The target is a tail assembly chaperone: MNQREQSWALITLYKRLYKKRYGIDSTMNSYSAQWNFQAILKLKDLSYQQLRDVIEYYFTCDANGHSIDTFFNKYMELNRMRLDLIRDAEKRKQIMAETAERVRRMEERANNSGEAN

The starting binder is: DKISKEEAISLIKDIIKRYESLSSSFSLDRDEEEIEKGREEIRKELEGLKEKNEEIYEVFKEPIERLLAHPYNKEYRKQYMKDIKRLLKRLKR

All structures and binding outcomes here are computed predictions, not laboratory measurements.

What does methionine in place of the binder's Arg66, in helix 3, do? Predicted affinity rises. The arginine forms a salt bridge with target Asp88 but also sits near the positive charge of target Lys91. Methionine gives up the bridge while still packing against target Asp88 and Ile95, and binder Glu62 now reaches Ile95 too. An uncharged side chain probably suits this partly hydrophobic patch better. This mutant becomes the current lead.

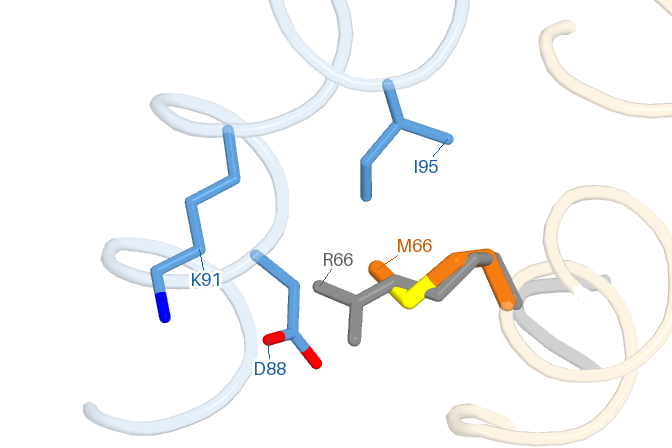
Methionine (orange) in place of Arg66 (gray), with target Asp88, Lys91 and Ile95 in blue. Each close-up shows one of several predicted models, with close polar atoms joined by dashes; the discussion ignores those that don't recur across predictions.

How does the binder fare with valine in place of loop residue Tyr72 and arginine in place of Lys74, in helix 4? It is predicted to bind more tightly. Valine keeps the backbone hydrogen bond to target Asp62 but loses tyrosine's contact with target Met81. Where lysine only grazes the target, arginine makes a salt bridge with Asp62 and a backbone hydrogen bond with Thr60, despite the target's Arg21 nearby. Those bonds may explain the gain, though neither substitution is tested alone. Both carry forward.

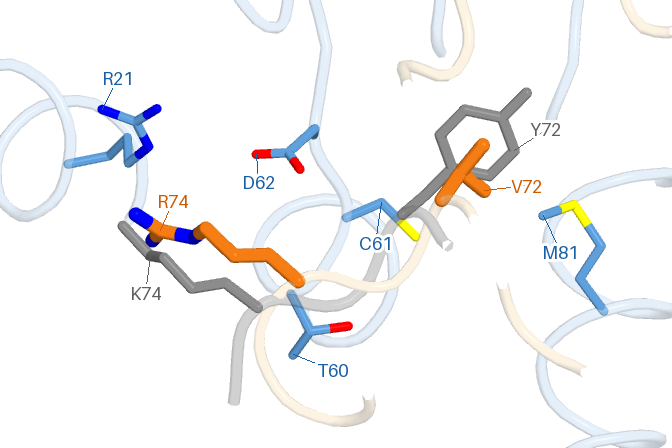
Valine in place of Tyr72 and arginine in place of Lys74, with target Arg21, Thr60, Asp62 and Met81.

What follows from threonine in place of Ser27 and lysine in place of Arg93, both outside the binder's helices? Predicted affinity holds about level. Threonine adds target Ala63 to serine's contact with Asp62, while position 93 goes from brushing target Glu107 to having no steady partner. Both changes seem peripheral, and the current lead stays.

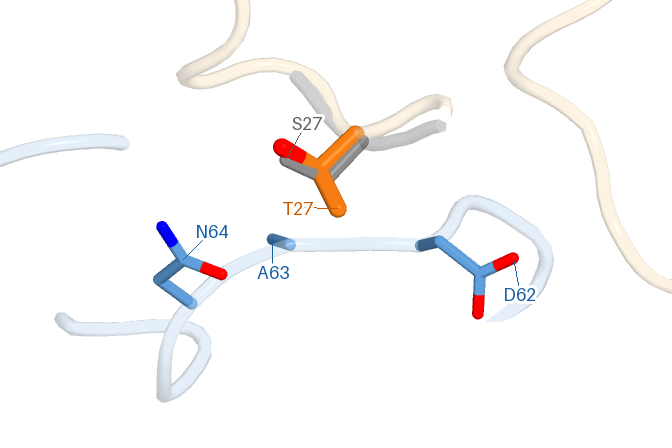
Threonine in place of Ser27, with target Asp62, Ala63 and Asn64.

What about glutamate in place of loop residue Asp29, isoleucine in place of Val59 in helix 3, and threonine in place of Glu75 in helix 4? The mutant is about equal by the score and is not kept. Glutamate retains the hydrogen bond to the backbone of target Asn64 and also touches target Ala63. Position 59 still rests on target Arg102, and position 75 still bonds to target Thr60 through its backbone, which either residue can supply.

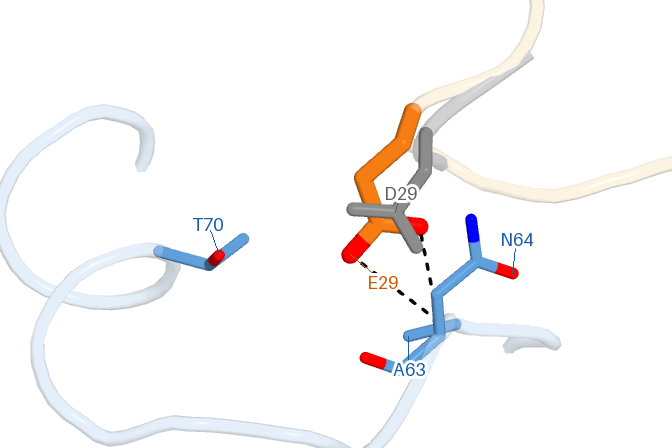
Glutamate in place of Asp29, with target Ala63, Asn64 and Thr70.

What happens with tyrosine in place of both Leu28 and Asn73, in the binder's loops, plus leucine in place of Glu55 in helix 3? Predicted affinity falls sharply. Tyr28 keeps much of leucine's packing but exchanges target Cys61 and Ala63 for Thr70. Tyr73 reaches target Leu85 but lacks asparagine's hydrogen bond to target Thr60, and Leu55 cannot form the salt bridge to target Arg109. Lost polar bonds and added bulk could both contribute.

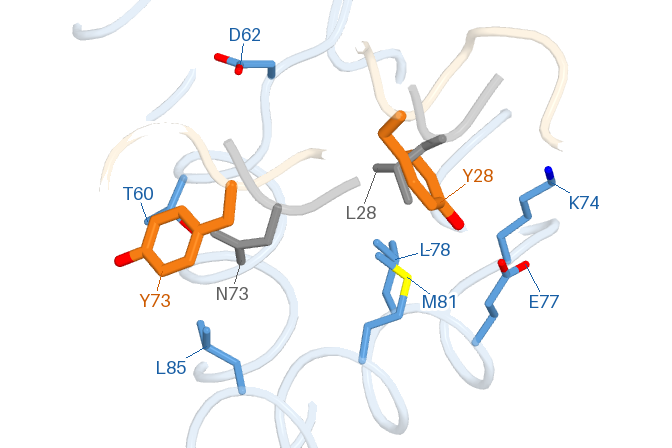
Tyrosine in place of Leu28 and Asn73, with target Thr60, Asp62, Leu78, Met81 and Leu85.

How does the model judge glutamate in place of Asp29, lysine in place of Arg93, and phenylalanine in place of Leu87 in helix 4? This mutant is superior by the score and becomes the current lead. The ring keeps leucine's contacts with target Met96, Thr99 and Ala100 and extends to Val103. Binder Glu29 again adds target Ala63, and Lys93 has no steady partner. Fuller coverage of the hydrophobic patch is a plausible explanation, since the other substitutions appear in earlier neutral mutants, but phenylalanine's share is not isolated.

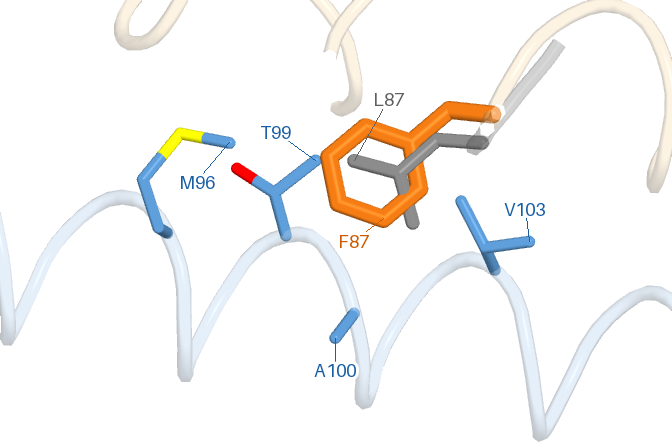
Phenylalanine in place of Leu87, with target Met96, Thr99, Ala100 and Val103.

What comes of asparagine in place of Glu40 in helix 2, with lysine in place of Arg77 and serine in place of Tyr80 in helix 4? The binder is predicted to bind more weakly. Position 40 has no steady target contact either way, and lysine preserves the salt bridge to target Asp62. Serine, however, loses tyrosine's hydrogen bond to target Arg92 and its packing across Arg92 and Met96. That is the most visible loss, though not a proven cause.

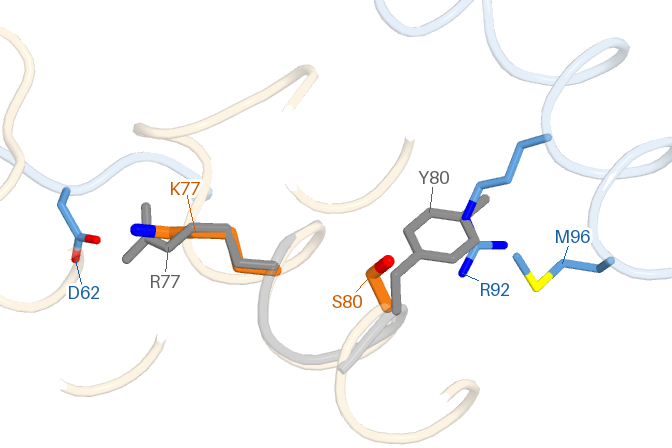
Serine in place of Tyr80 and lysine in place of Arg77, with target Asp62, Arg92 and Met96.

And glutamate in place of Tyr80, with arginine in place of Glu58 in helix 3? Predicted affinity hardly moves, so the current lead stands. Glutamate lets go of target Met96 but still lies against target Arg92, now with a salt bridge that may compensate for the missing ring. Position 58 only skims target Arg102 with either charge.

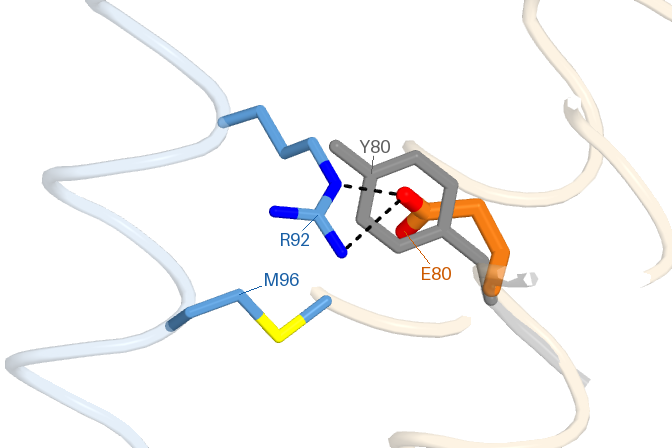
Glutamate in place of Tyr80, with target Arg92 and Met96.

What does isoleucine in place of Glu55 do by itself? The mutant is about as likely to bind, by the model, and is not adopted. Packing against target Met106 survives while the salt bridge to target Arg109 disappears. That bridge apparently adds little, or hydrophobic contact makes up for it.

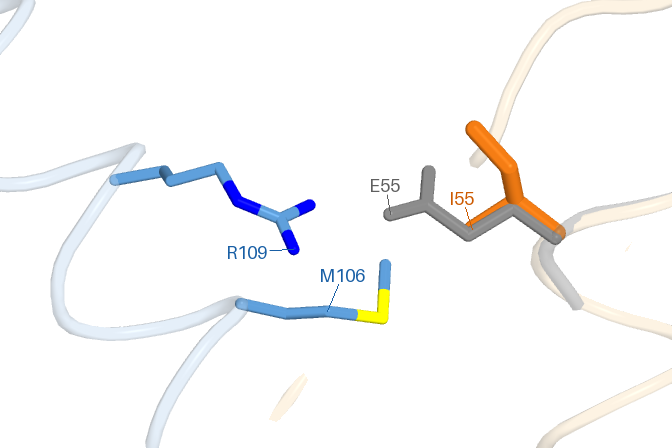
Isoleucine in place of Glu55, with target Met106 and Arg109.

How do asparagine in place of Leu28, glutamate in place of Arg74 and valine in place of Tyr80 work together? The result is inferior by the score. Polar asparagine abandons leucine's packing against target Tyr58, Leu78 and Met81, and neighboring binder Glu29 loses its hold on target Asn64. Glu74 pairs with target Arg21 but now faces target Asp62 with a like charge. Valine still touches target Arg92, without the hydrogen bond. Any of these losses could matter.

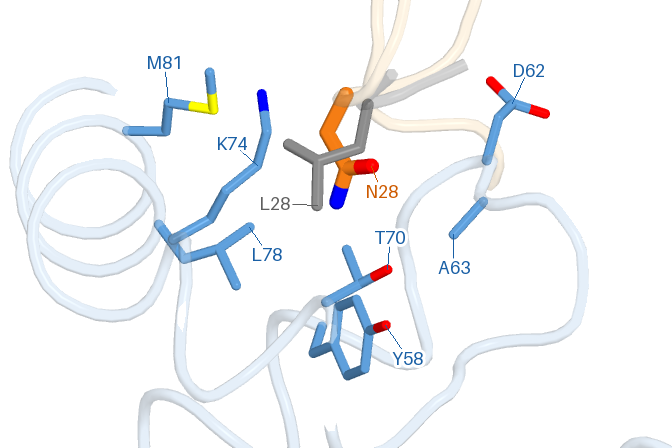
Asparagine in place of Leu28, with target Tyr58, Asp62, Lys74, Leu78 and Met81.

What of isoleucine in place of Leu28, lysine in place of Glu62 in helix 3, and glutamate in place of Arg86 in helix 4? Predicted affinity is essentially unchanged, and none is kept. Isoleucine trades target Tyr58 for Ala63 while holding the target's Leu78 and Met81 and the backbone bond to its Asp62, so a similar hydrophobic residue seems acceptable. Lys62 adds a salt bridge to target Glu98 without evident benefit, and position 86 makes no lasting contact.

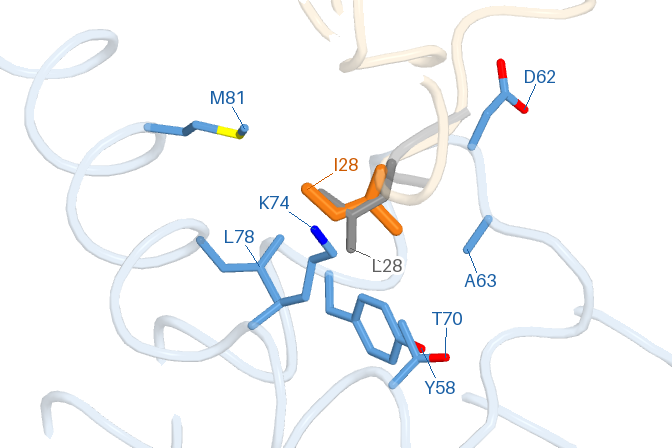
Isoleucine in place of Leu28, with target Tyr58, Asp62, Ala63, Leu78 and Met81.

Where do methionine in place of Ile56, in helix 3, and tyrosine in place of Phe87 leave the binder? It roughly ties by the score, and the current lead remains. Methionine meets target Met106 as isoleucine does, and tyrosine covers the same target patch as phenylalanine, from Met96 to Val103. Both substitutions appear to preserve the nonpolar packing.

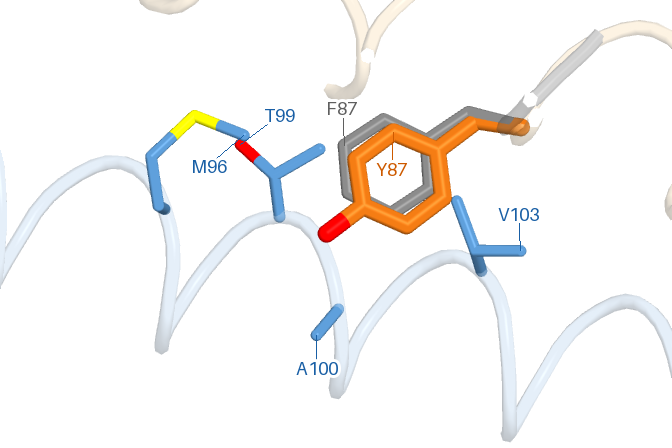
Tyrosine in place of Phe87, with target Met96, Thr99, Ala100 and Val103.

What results from methionine in place of Glu55, isoleucine in place of loop residue His70, and alanine in place of Arg77? The mutant is far less likely to bind, by the model. Histidine lies against target Asp84 and Leu85 and hydrogen-bonds to target Asp88, whereas isoleucine scarcely reaches the surface. Alanine removes the salt bridge to target Asp62, and binder Val72 loses its backbone bond there too. Met55 drops the bridge to target Arg109, a loss tolerated earlier, so suspicion falls mainly on the other substitutions.

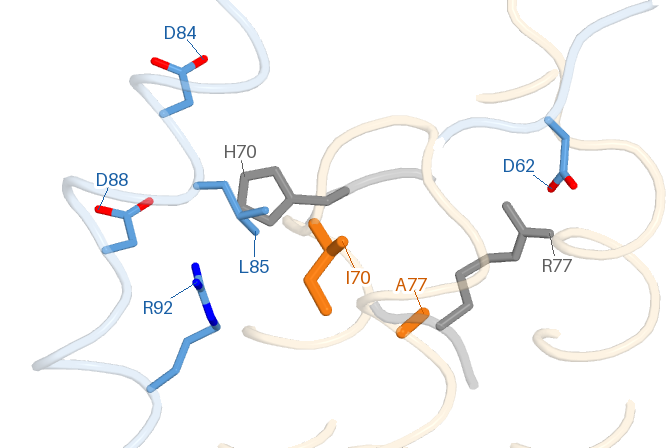
Isoleucine in place of His70 and alanine in place of Arg77, with target Asp62, Asp84, Leu85 and Asp88.

What is the effect of arginine in place of loop residue Phe26, isoleucine in place of Met66, and leucine in place of His70? Predicted affinity falls steeply. Position 26 remains at the fringe of target Asp62, and isoleucine keeps methionine's contacts with target Arg92, Ile95 and Met96. Leucine cannot hydrogen-bond to target Asp88 and only brushes target Leu85. Losing His70 again accompanies a large drop, suggesting that its polar ring matters, although it is never replaced alone.

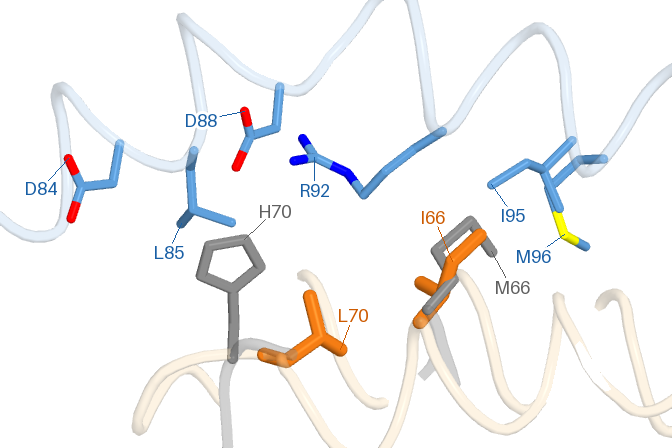
Isoleucine in place of Met66 and leucine in place of His70, with target Leu85, Asp88, Arg92, Ile95 and Met96.

How does phenylalanine in place of Asn73 fare alone? The binder is predicted to bind far more weakly. The ring touches target Thr60 and Leu85 but forfeits the hydrogen bond to Thr60, and adjacent binder Val72 comes away from target Cys61 and Met81. This loop position seems to need a small polar side chain, which also fits the earlier mutant with tyrosine here.

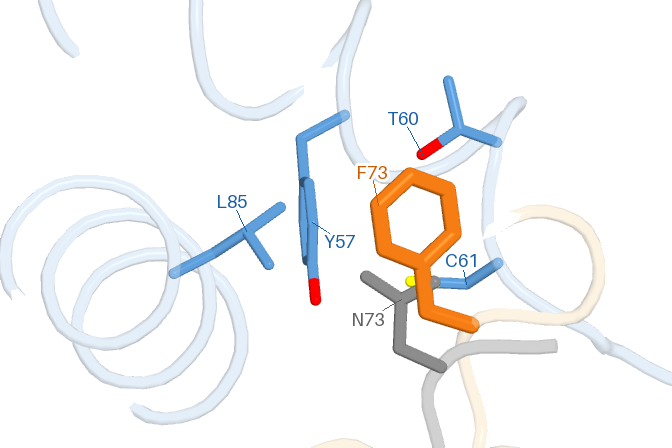
Phenylalanine in place of Asn73, with target Tyr57, Thr60, Cys61 and Leu85.

What about serine in place of Glu29 and glutamine in place of Phe87? This mutant is inferior by the score. The short serine loses hold of target Ala63 and Asn64. Glutamine retains target Thr99 and Ala100 but not the hydrophobic Met96 and Val103, and binder Tyr80 separates from target Arg92. Contacts thin at both sites, so their costs cannot be told apart.

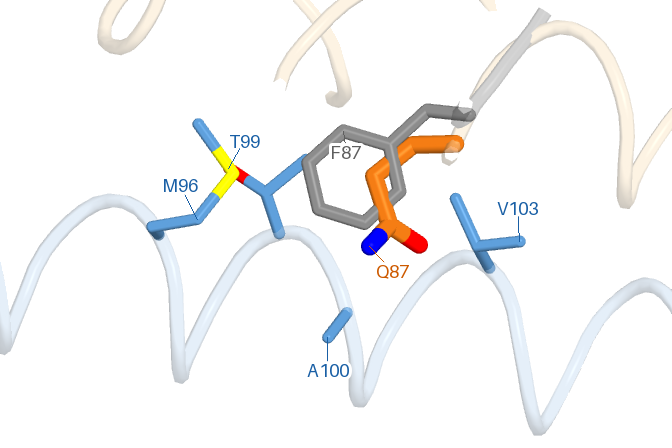
Glutamine in place of Phe87, with target Met96, Thr99, Ala100 and Val103.

What happens with lysine in place of Ile56 and serine in place of Tyr76, in helix 4? By the model, the mutant is much less likely to bind. In the current lead, Ile56 rests against target Met106, and Tyr76 against target Leu85 and Arg92. Adding a charge at one site and removing a ring at the other could disturb the interface or the binder's fold. The model cannot place this mutant reliably, so no new contacts are available to explain the result.

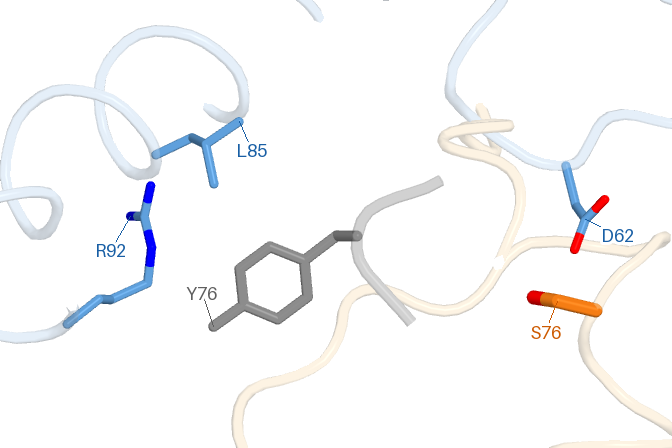
Serine in place of Tyr76, overlaid on the current lead's pose, with target Asp62, Leu85 and Arg92.

How does the binder respond to asparagine in place of Arg77 and isoleucine in place of Leu91, both in helix 4? Its predicted affinity falls. Isoleucine maintains leucine's contacts with target Val103 and Met106, while the shorter, neutral asparagine loses the salt bridge to target Asp62. The missing charge is the likelier cause, though isoleucine's different shape may contribute.

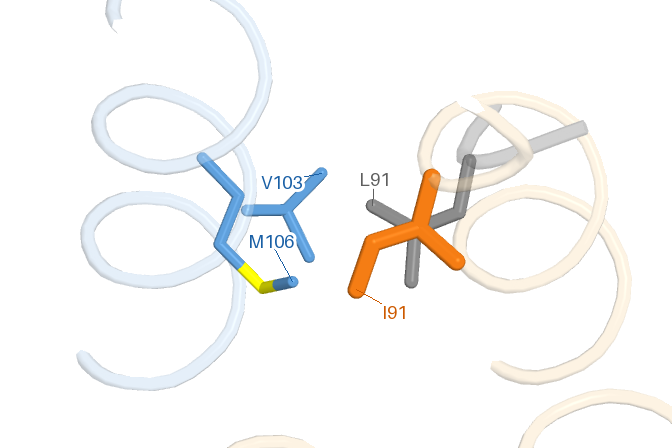
Isoleucine in place of Leu91, with target Val103 and Met106.

The best design overall carries Glu29, Met66, Val72, Arg74, Phe87 and Lys93, and is predicted to bind far more tightly than the starting binder. Its sequence is: DKISKEEAISLIKDIIKRYESLSSSFSLERDEEEIEKGREEIRKELEGLKEKNEEIYEVFKEPIEMLLAHPVNREYRKQYMKDIKRFLKRLKK

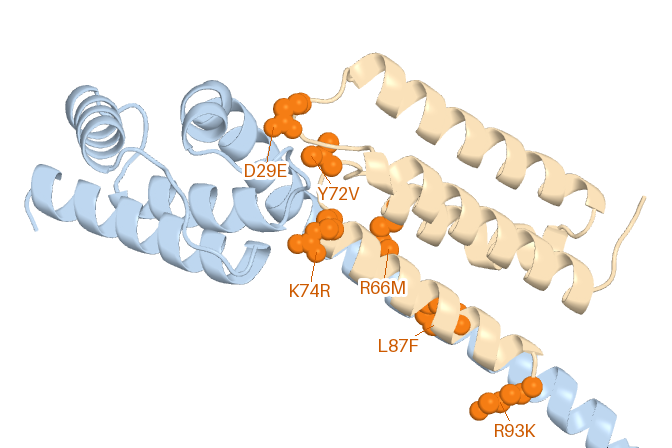
The final complex, with the target pale blue, the binder pale orange and the side chains that differ from the start as orange spheres.

Around the target's Thr60 and Asp62, the predictions favor a close polar fit: backbone hydrogen bonds from binder positions 28, 72, 74 and 75, a small hydrogen-bonding asparagine at 73, and positive side chains at 74 and 77. Further along, they favor binder His70 against target Asp88, binder Tyr76 over target Leu85, and a residue at 80 that can bond with target Arg92, such as tyrosine or glutamate.

On the target's hydrophobic surfaces, the predictions favor leucine or isoleucine at binder position 28, methionine at 66, an aromatic ring at 87, and nonpolar residues at 56 and 91. Binder positions 55, 58, 62, 86 and 93 appear more forgiving. The clearest thing to avoid is an aromatic ring at 73. Evidence from combined substitutions, and so less certain, also argues against aliphatic residues at 70, polar amides at 28 or 87, serine at 76 or 80, and removing the positive charges that face target Asp62.